User: The target is an Sm domain-containing protein from candidate division MSBL1: MKNKNNNLIQMTEDKPISLEELLDKEITVQPKGKQKLRGTLTKFDDYMNLVLKNVKEYKDEELVKEYELVVVKGGNIQSITI

The starting antibody Fv is: VH: QVQLVQSGAEVKKPGASVKVSCKASGYTFAGLVIHWVRQAPGQGLEWVGWISFRRGETFYAQKFRGRVTMTRDTSISTAYMELSRLRSDDTAVYYCARFNPRILSTAFAYWGRGTLVTVSS VL: QAVLTQPPSVSGAPGQRVTISCTGSSSNIGGLFDVHWYQQLPGTAPKLLIYGDNERPSGVPDRFSGSKSGTSASLAITGLQAEDEADYYCQSSDDSVRARVFGGGTQLTVL

Structure prediction before any mutation:
Amino acid sequence: MKNKNNNLIQMTEDKPISLEELLDKEITVQPKGKQKLRGTLTKFDDYMNLVLKNVKEYKDEELVKEYELVVVKGGNIQSITI
Amino acid sequence: QVQLVQSGAEVKKPGASVKVSCKASGYTFAGLVIHWVRQAPGQGLEWVGWISFRRGETFYAQKFRGRVTMTRDTSISTAYMELSRLRSDDTAVYYCARFNPRILSTAFAYWGRGTLVTVSS
Amino acid sequence: QAVLTQPPSVSGAPGQRVTISCTGSSSNIGGLFDVHWYQQLPGTAPKLLIYGDNERPSGVPDRFSGSKSGTSASLAITGLQAEDEADYYCQSSDDSVRARVFGGGTQLTVL
């Protein structure tokens, strides 16, 4: 188990983080014009296409849907947070 | 084009430390992560951990925490793995490896040739 | 003990088909993680042979194929050739130990 305390790492602020560093971690993806997704990052490529597993979709912080596996196209990503 | 060039073989005594290097070439380093995998003679592959070039962040397999330190020098595109308090069962070939970022995969597509570390009295 | 279980050895004659199994659990193969396969010729570093369960990198002949079902994966090699004599490793990720995990390896002998 990693440290109990959450380490907040933000991709959009001061230090870009490599997607390899996020592999196998639960991340939040904000797609452009769509609902926020939270799931485990299992794959990515240099176009920022992502594969997430065990995905929860949120609308205004309310869980509205779950998916086993979601592919997010890199061109549709607004931001990634942990 | 993508190459991982590792430092030469080392012979160490129990209790010593060893530092293995892995120089990456053929791809610019923004976002590069180097994984380390070892293989004892006649044995299988064992993942040790990774280091990110961008931030120097590391993640170590539980077995090695407290004994392994990974660092990097971005100016010469080189990652390092240092293992301390060596024991005879640390004798192994130590490989560096990385993903191919052009495919949607987490497979180790590129490997160094390995660095043999022998620990003996 | 390796996290993923492979048979220690398999053998076949030239031209024959062999399979190598890789058995995991719900925390790795069964948890939607990909399985990758590596070939290691004697005295050399591992080489990626199959990725993403069943994809071949450029330069790998189509007589090598991979599959996955449930918590297990399989590498099939058809038309065995002497140069296929090597060690073969499966690899996945495991979210219970948060690590890359390998099988124990399978020594293929071509008789």

Where do they meet?

Expert: All structures and binding effects here are computed, not measured. H: and L: mark the antibody's heavy and light chains, target residues have no prefix, and numbering is sequential along each chain.

The heavy chain covers the region around helical Glu20 and Glu21 and the strand carrying Lys43 to Asp45. The light chain meets a charged patch including Asp24, Lys43 and Lys53. The starting design is the current lead.

User: H:Ile103 in CDR-H3 grazes Phe44 and Asp45. Is the binder improved by H:Ile103→Lys?

Expert: It appears not; predicted binding hardly changes. Lysine brushes the same residues, probably too lightly to matter.

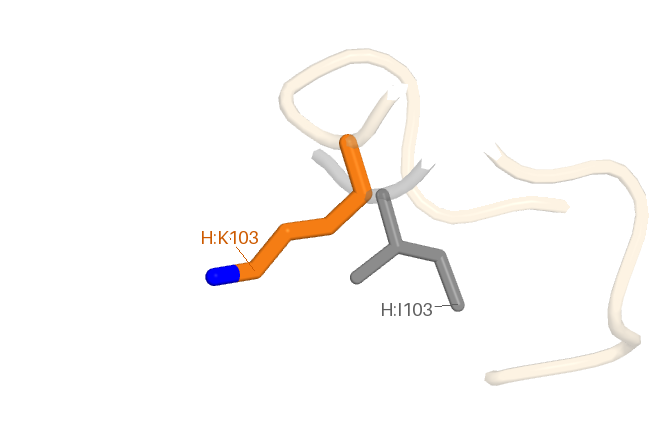
H:Ile103→Lys, with the old side chain gray and the new orange; target residues, blue in other close-ups, are too distant to appear. In every panel, a dashed line is a polar contact in that particular model; the text follows the consensus of the predictions, so the two can differ.

User: H:Leu104 rests against Lys43, Phe44, Asp45, Asn49 and Val51. Is the antibody predicted to bind better with H:Leu104→Val?

Expert: No, it is predicted to bind worse. The variant cannot be placed reliably, but valine may be too short to fill this patch.

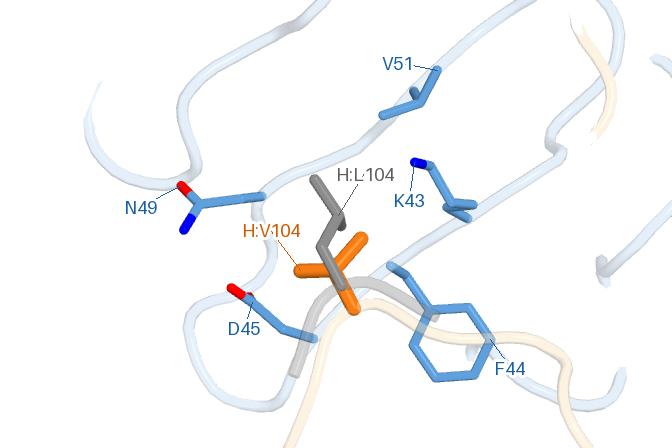
H:Leu104→Val with target Lys43, Phe44, Asp45, Asn49 and Val51.

User: H:Arg102 just reaches Asp46. Would H:Arg102→Lys be expected to bind less well than the current lead?

Expert: No, comparable binding is expected. Lysine keeps the charge and the glancing contact, which may explain the tolerance.

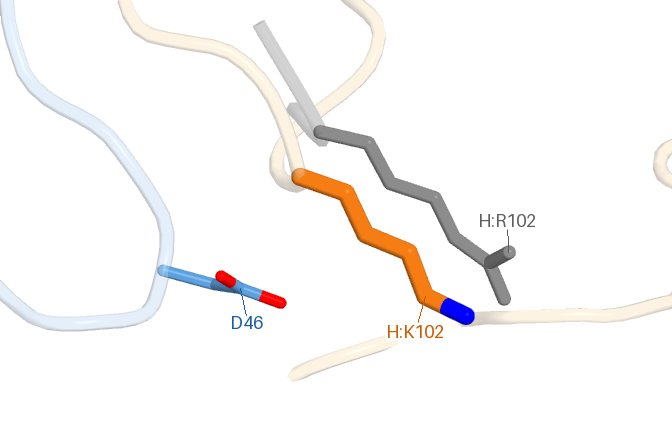
H:Arg102→Lys with target Asp46.

User: L:Arg100 in CDR-L3 forms a salt bridge with Asp24. Is L:Arg100→His an improvement?

Expert: It appears not; predicted binding worsens. The binding geometry is uncertain, though histidine, shorter and mostly neutral, is unlikely to sustain that bridge.

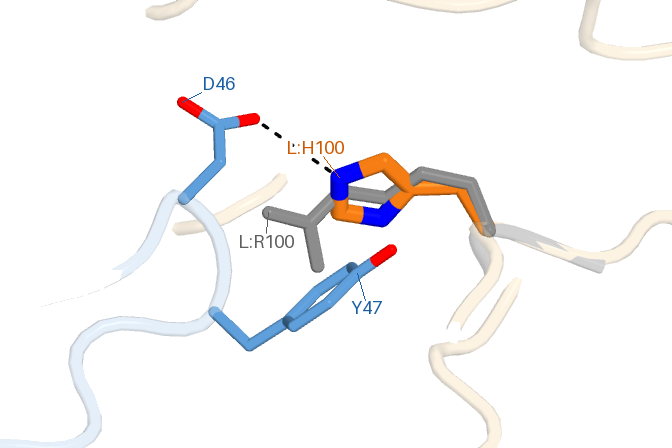
L:Arg100→His, with the old binder overlaid on the new pose, beside target Asp46 and Tyr47.

User: L:Phe33 in CDR-L1 lies against Thr42 and Lys53. Is modelled binding better with L:Phe33→Asn?

Expert: Yes, far better in the predictions. Asparagine hydrogen-bonds to Lys53, suggesting that a small amide suits this charged surface better than an aromatic ring. This variant becomes the current lead.

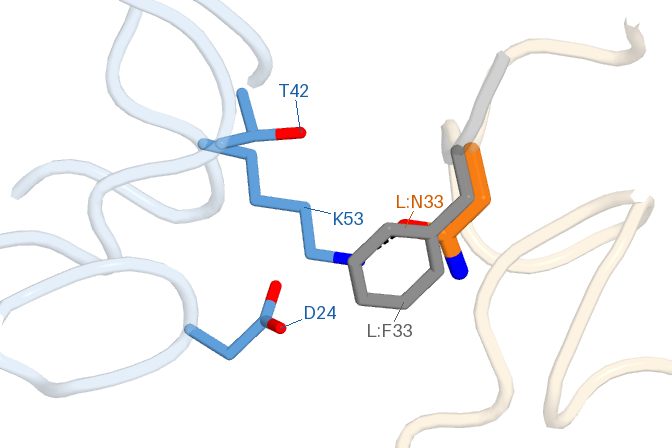
L:Phe33→Asn with target Asp24, Thr42 and Lys53.

User: Next door, L:Asp34 forms a salt bridge with Lys43. Would L:Asp34→Lys be expected to bind less well than the current lead?

Expert: Yes, far weaker binding is predicted. No dependable arrangement emerges, but reversing the charge probably turns attraction to Lys43 into repulsion.

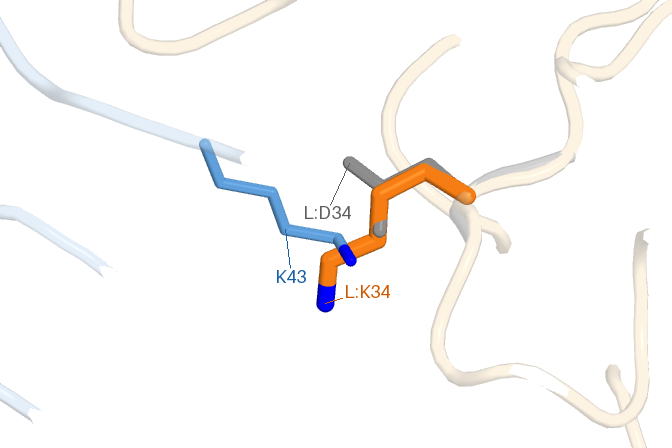
L:Asp34→Lys, with the old binder overlaid on the new pose, beside target Lys43.

User: L:Asp95 in CDR-L3 pairs with the charge of Lys53. Is the binder improved by L:Asp95→Leu?

Expert: It appears not; computed binding worsens. Leucine leans on Asp24, which apparently does not repay the lost salt bridge.

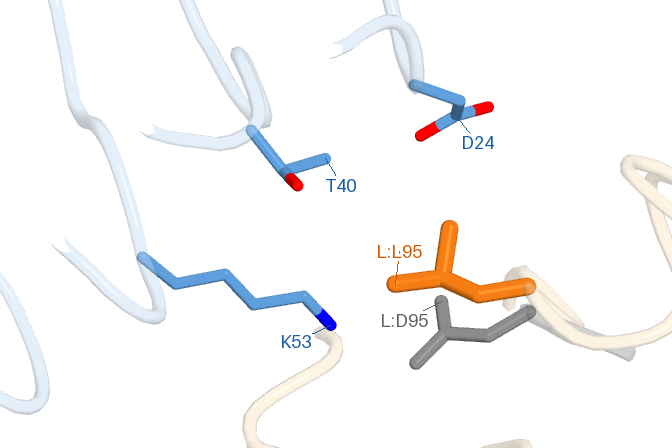
L:Asp95→Leu with target Asp24, Thr40 and Lys53.

User: L:Leu32 in CDR-L1 sits against Lys53 and Glu68. Is the antibody expected to bind better with L:Leu32→Gly?

Expert: No, it is predicted to bind far worse. Glycine makes no lasting target contact. The mutation probably costs packing against those side chains' carbon stems and may loosen the loop.

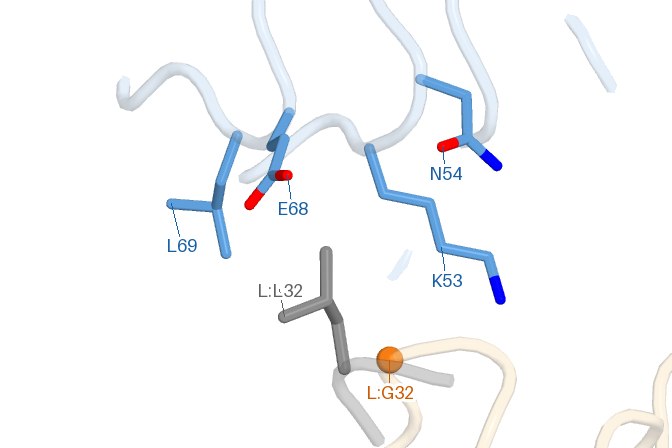
L:Leu32→Gly with target Lys53, Asn54, Glu68 and Leu69.

User: Back at H:Ile103, which skims Phe44 and Asp45, would H:Ile103→Tyr be expected to bind less well?

Expert: Yes, weaker binding is predicted. Tyrosine still only skims them. Elsewhere, H:Arg98 gains a salt bridge with Glu20, H:Glu57 loses its packing against Glu21, and L:Arg98 moves away from Lys25. These mixed shifts do not clearly explain the decline.

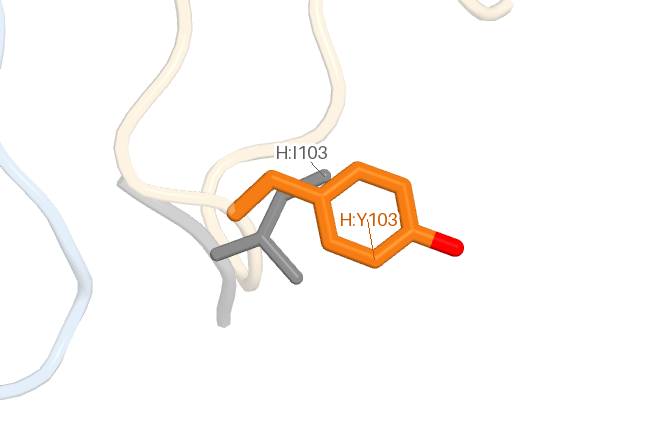
H:Ile103→Tyr, with no target residue near enough to show.

User: The backbone of L:Gly31 hydrogen-bonds to Lys53. Is L:Gly31→Asp an improvement?

Expert: It appears not; predicted binding worsens sharply. Aspartate holds no steady contact, while L:Leu32 picks up Leu69. Adding a side chain may disturb the loop shape that presents the backbone to Lys53.

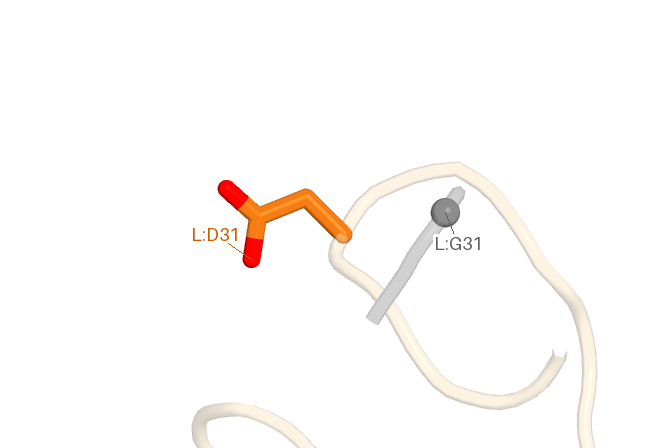
L:Gly31→Asp, with the old binder overlaid on the new pose and no target residue near enough to show.

User: H:Glu57 in CDR-H2 lies against Glu21. Is predicted binding better with H:Glu57→Asn?

Expert: Yes, modelled binding is better. Asparagine hydrogen-bonds to Glu21, and H:Arg54 gains a hydrogen bond to the Pro16 backbone. Replacing a like charge with a neutral donor probably helps. The current lead now carries both asparagines.

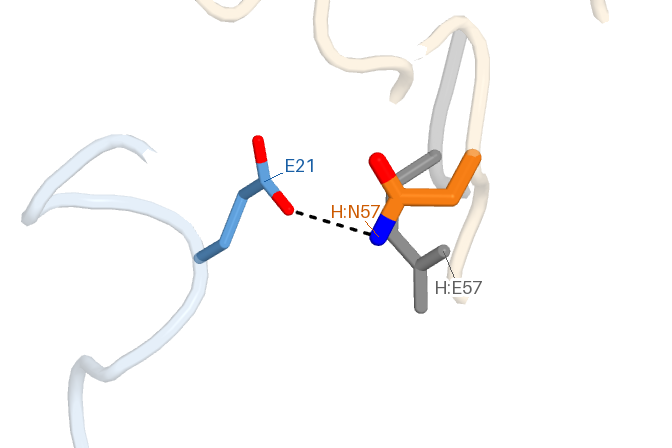
H:Glu57→Asn with target Glu21.

User: H:Phe99 in CDR-H3 contacts Glu20, Leu23 and Phe44. Would one expect H:Phe99→His to bind less well?

Expert: Yes, weaker binding is expected. Histidine keeps Glu20 and Phe44 but loses Leu23, suggesting that this spot prefers a nonpolar ring. H:His35 also loses its hydrogen bond to Glu20, and H:Arg54 trades its Pro16 bond for contact with Ile17.

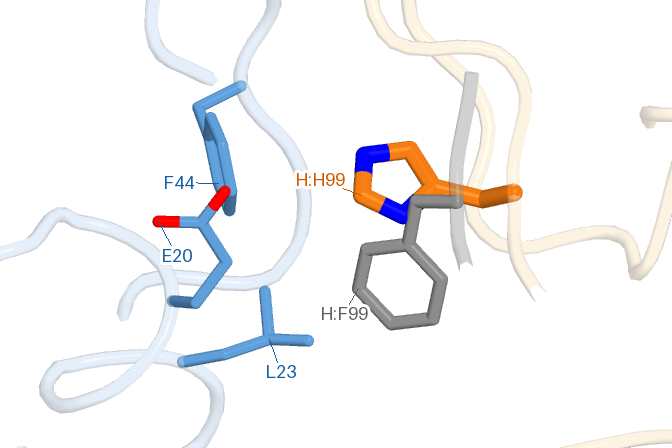
H:Phe99→His with target Glu20, Leu23 and Phe44.

User: H:Arg54 in CDR-H2 bonds to the Pro16 backbone and touches Pro16 and Ser18. Is the binder improved by H:Arg54→Ala?

Expert: It appears so; predicted binding strengthens. Alanine settles against Ile17, while H:Tyr27 gains contacts with Met1 and Lys2, and H:Phe29 with Asn3. Less bulk may let the target's N-terminal segment approach CDR-H1. The mutation joins the current lead.

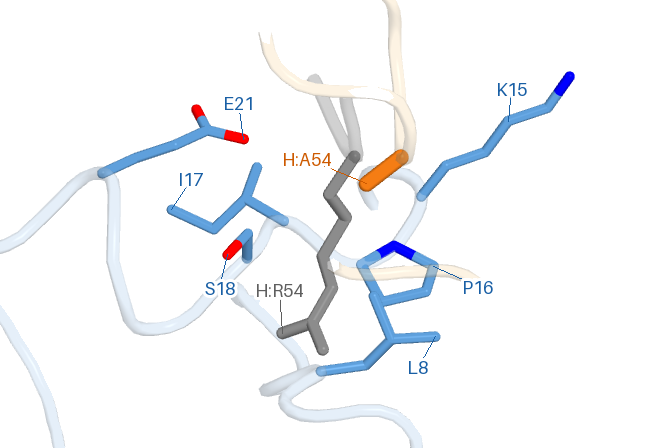
H:Arg54→Ala with target Leu8, Lys15, Pro16, Ile17, Ser18 and Glu21.

User: H:Ala30 in CDR-H1 nestles against Asn6 and Leu8. Is the antibody predicted to bind better with H:Ala30→Leu?

Expert: No, computed binding is worse. Leucine only brushes Leu8. H:Phe99 gains contact with Phe44, but those from H:Tyr27 to Met1 and Lys2 and from H:Phe29 to Asn3 disappear. The larger side chain may crowd out the N-terminal segment.

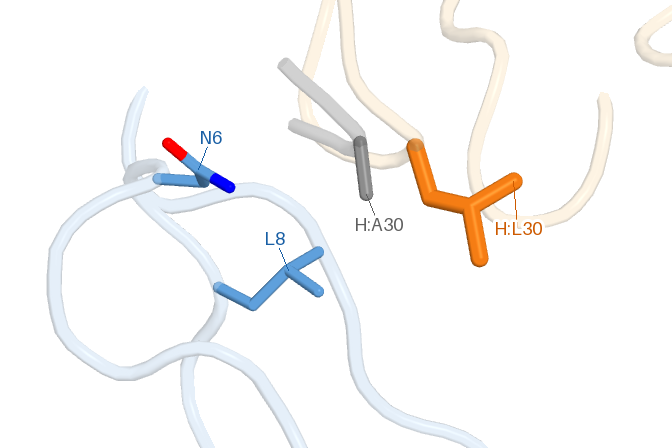
H:Ala30→Leu with target Asn6 and Leu8.

User: H:Phe53 in CDR-H2 has no consistent target contact. Would H:Phe53→Ile be expected to bind less well than the current lead?

Expert: Yes, far weaker binding is predicted. Isoleucine has no consistent contact either. H:Arg55 gains Glu21, and the same N-terminal contacts vanish. Direct contacts cannot explain this; the ring may support the loops from within.

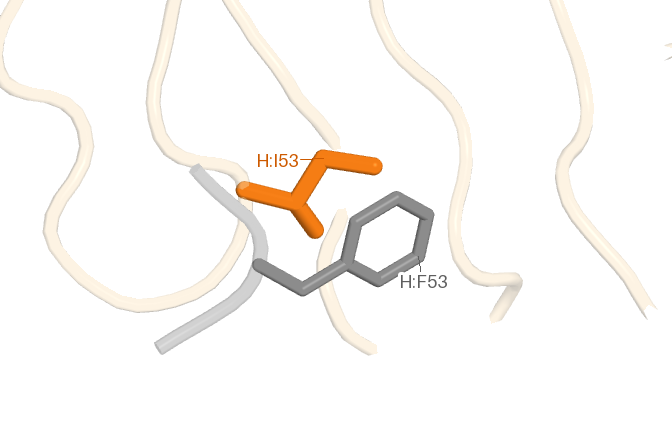
H:Phe53→Ile, with no target residue near enough to show.

User: L:Asp34 both rests against Lys43 and forms a salt bridge with it. Is the binder improved by L:Asp34→Asn?

Expert: It appears not; predicted binding worsens greatly. Asparagine hydrogen-bonds to Lys43 and H:Phe99 gains Phe44, but those N-terminal contacts are again lost. Since lysine also fares badly here, the negative charge itself probably matters.

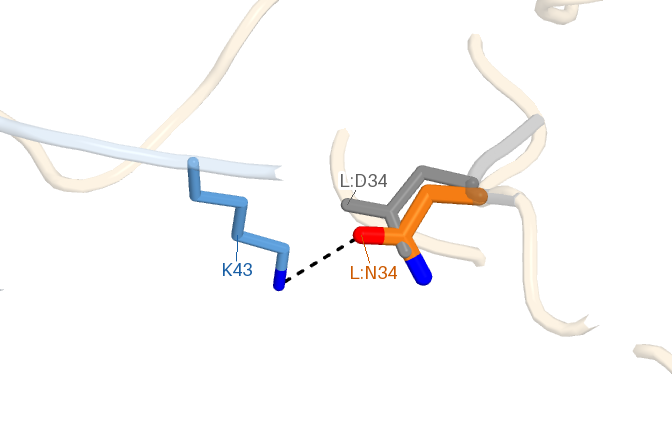
L:Asp34→Asn with target Lys43.

User: Which variant is best overall?

Expert: L:Phe33→Asn + H:Glu57→Asn + H:Arg54→Ala, which has a confidently modelled interface and is predicted to bind far better than the start. Its sequence is: VH: QVQLVQSGAEVKKPGASVKVSCKASGYTFAGLVIHWVRQAPGQGLEWVGWISFARGNTFYAQKFRGRVTMTRDTSISTAYMELSRLRSDDTAVYYCARFNPRILSTAFAYWGRGTLVTVSS VL: QAVLTQPPSVSGAPGQRVTISCTGSSSNIGGLNDVHWYQQLPGTAPKLLIYGDNERPSGVPDRFSGSKSGTSASLAITGLQAEDEADYYCQSSDDSVRARVFGGGTQLTVL

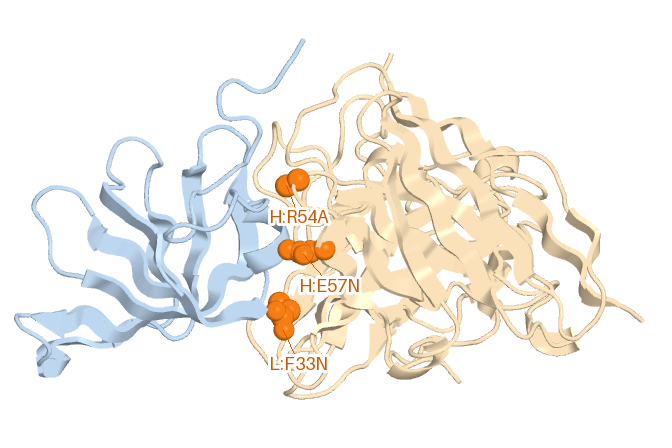
The whole final complex, target pale blue and binder pale orange, with the mutated side chains as orange spheres.

User: What does this target want from a binder?

Expert: The predictions favor complementary charges on the light chain: L:Asp34 for Lys43, L:Asp95 for Lys53 and L:Arg100 for Asp24. They favor neutral hydrogen bonding from L:Asn33 and the L:Gly31 backbone to Lys53, and from H:Asn57 to Glu21.

They also favor nonpolar packing by H:Leu104, H:Phe99 and L:Leu32, small side chains at H:Ala30 and H:Ala54, and keeping the ring of H:Phe53, although it makes no steady contact. Peripheral H:Arg102 and H:Ile103 accept lysine without benefit, but tyrosine at the latter is disfavored.

They argue against removing those salt bridges, placing an acid against Glu21, trimming the packing leucines or adding bulk beside the target's N-terminal segment.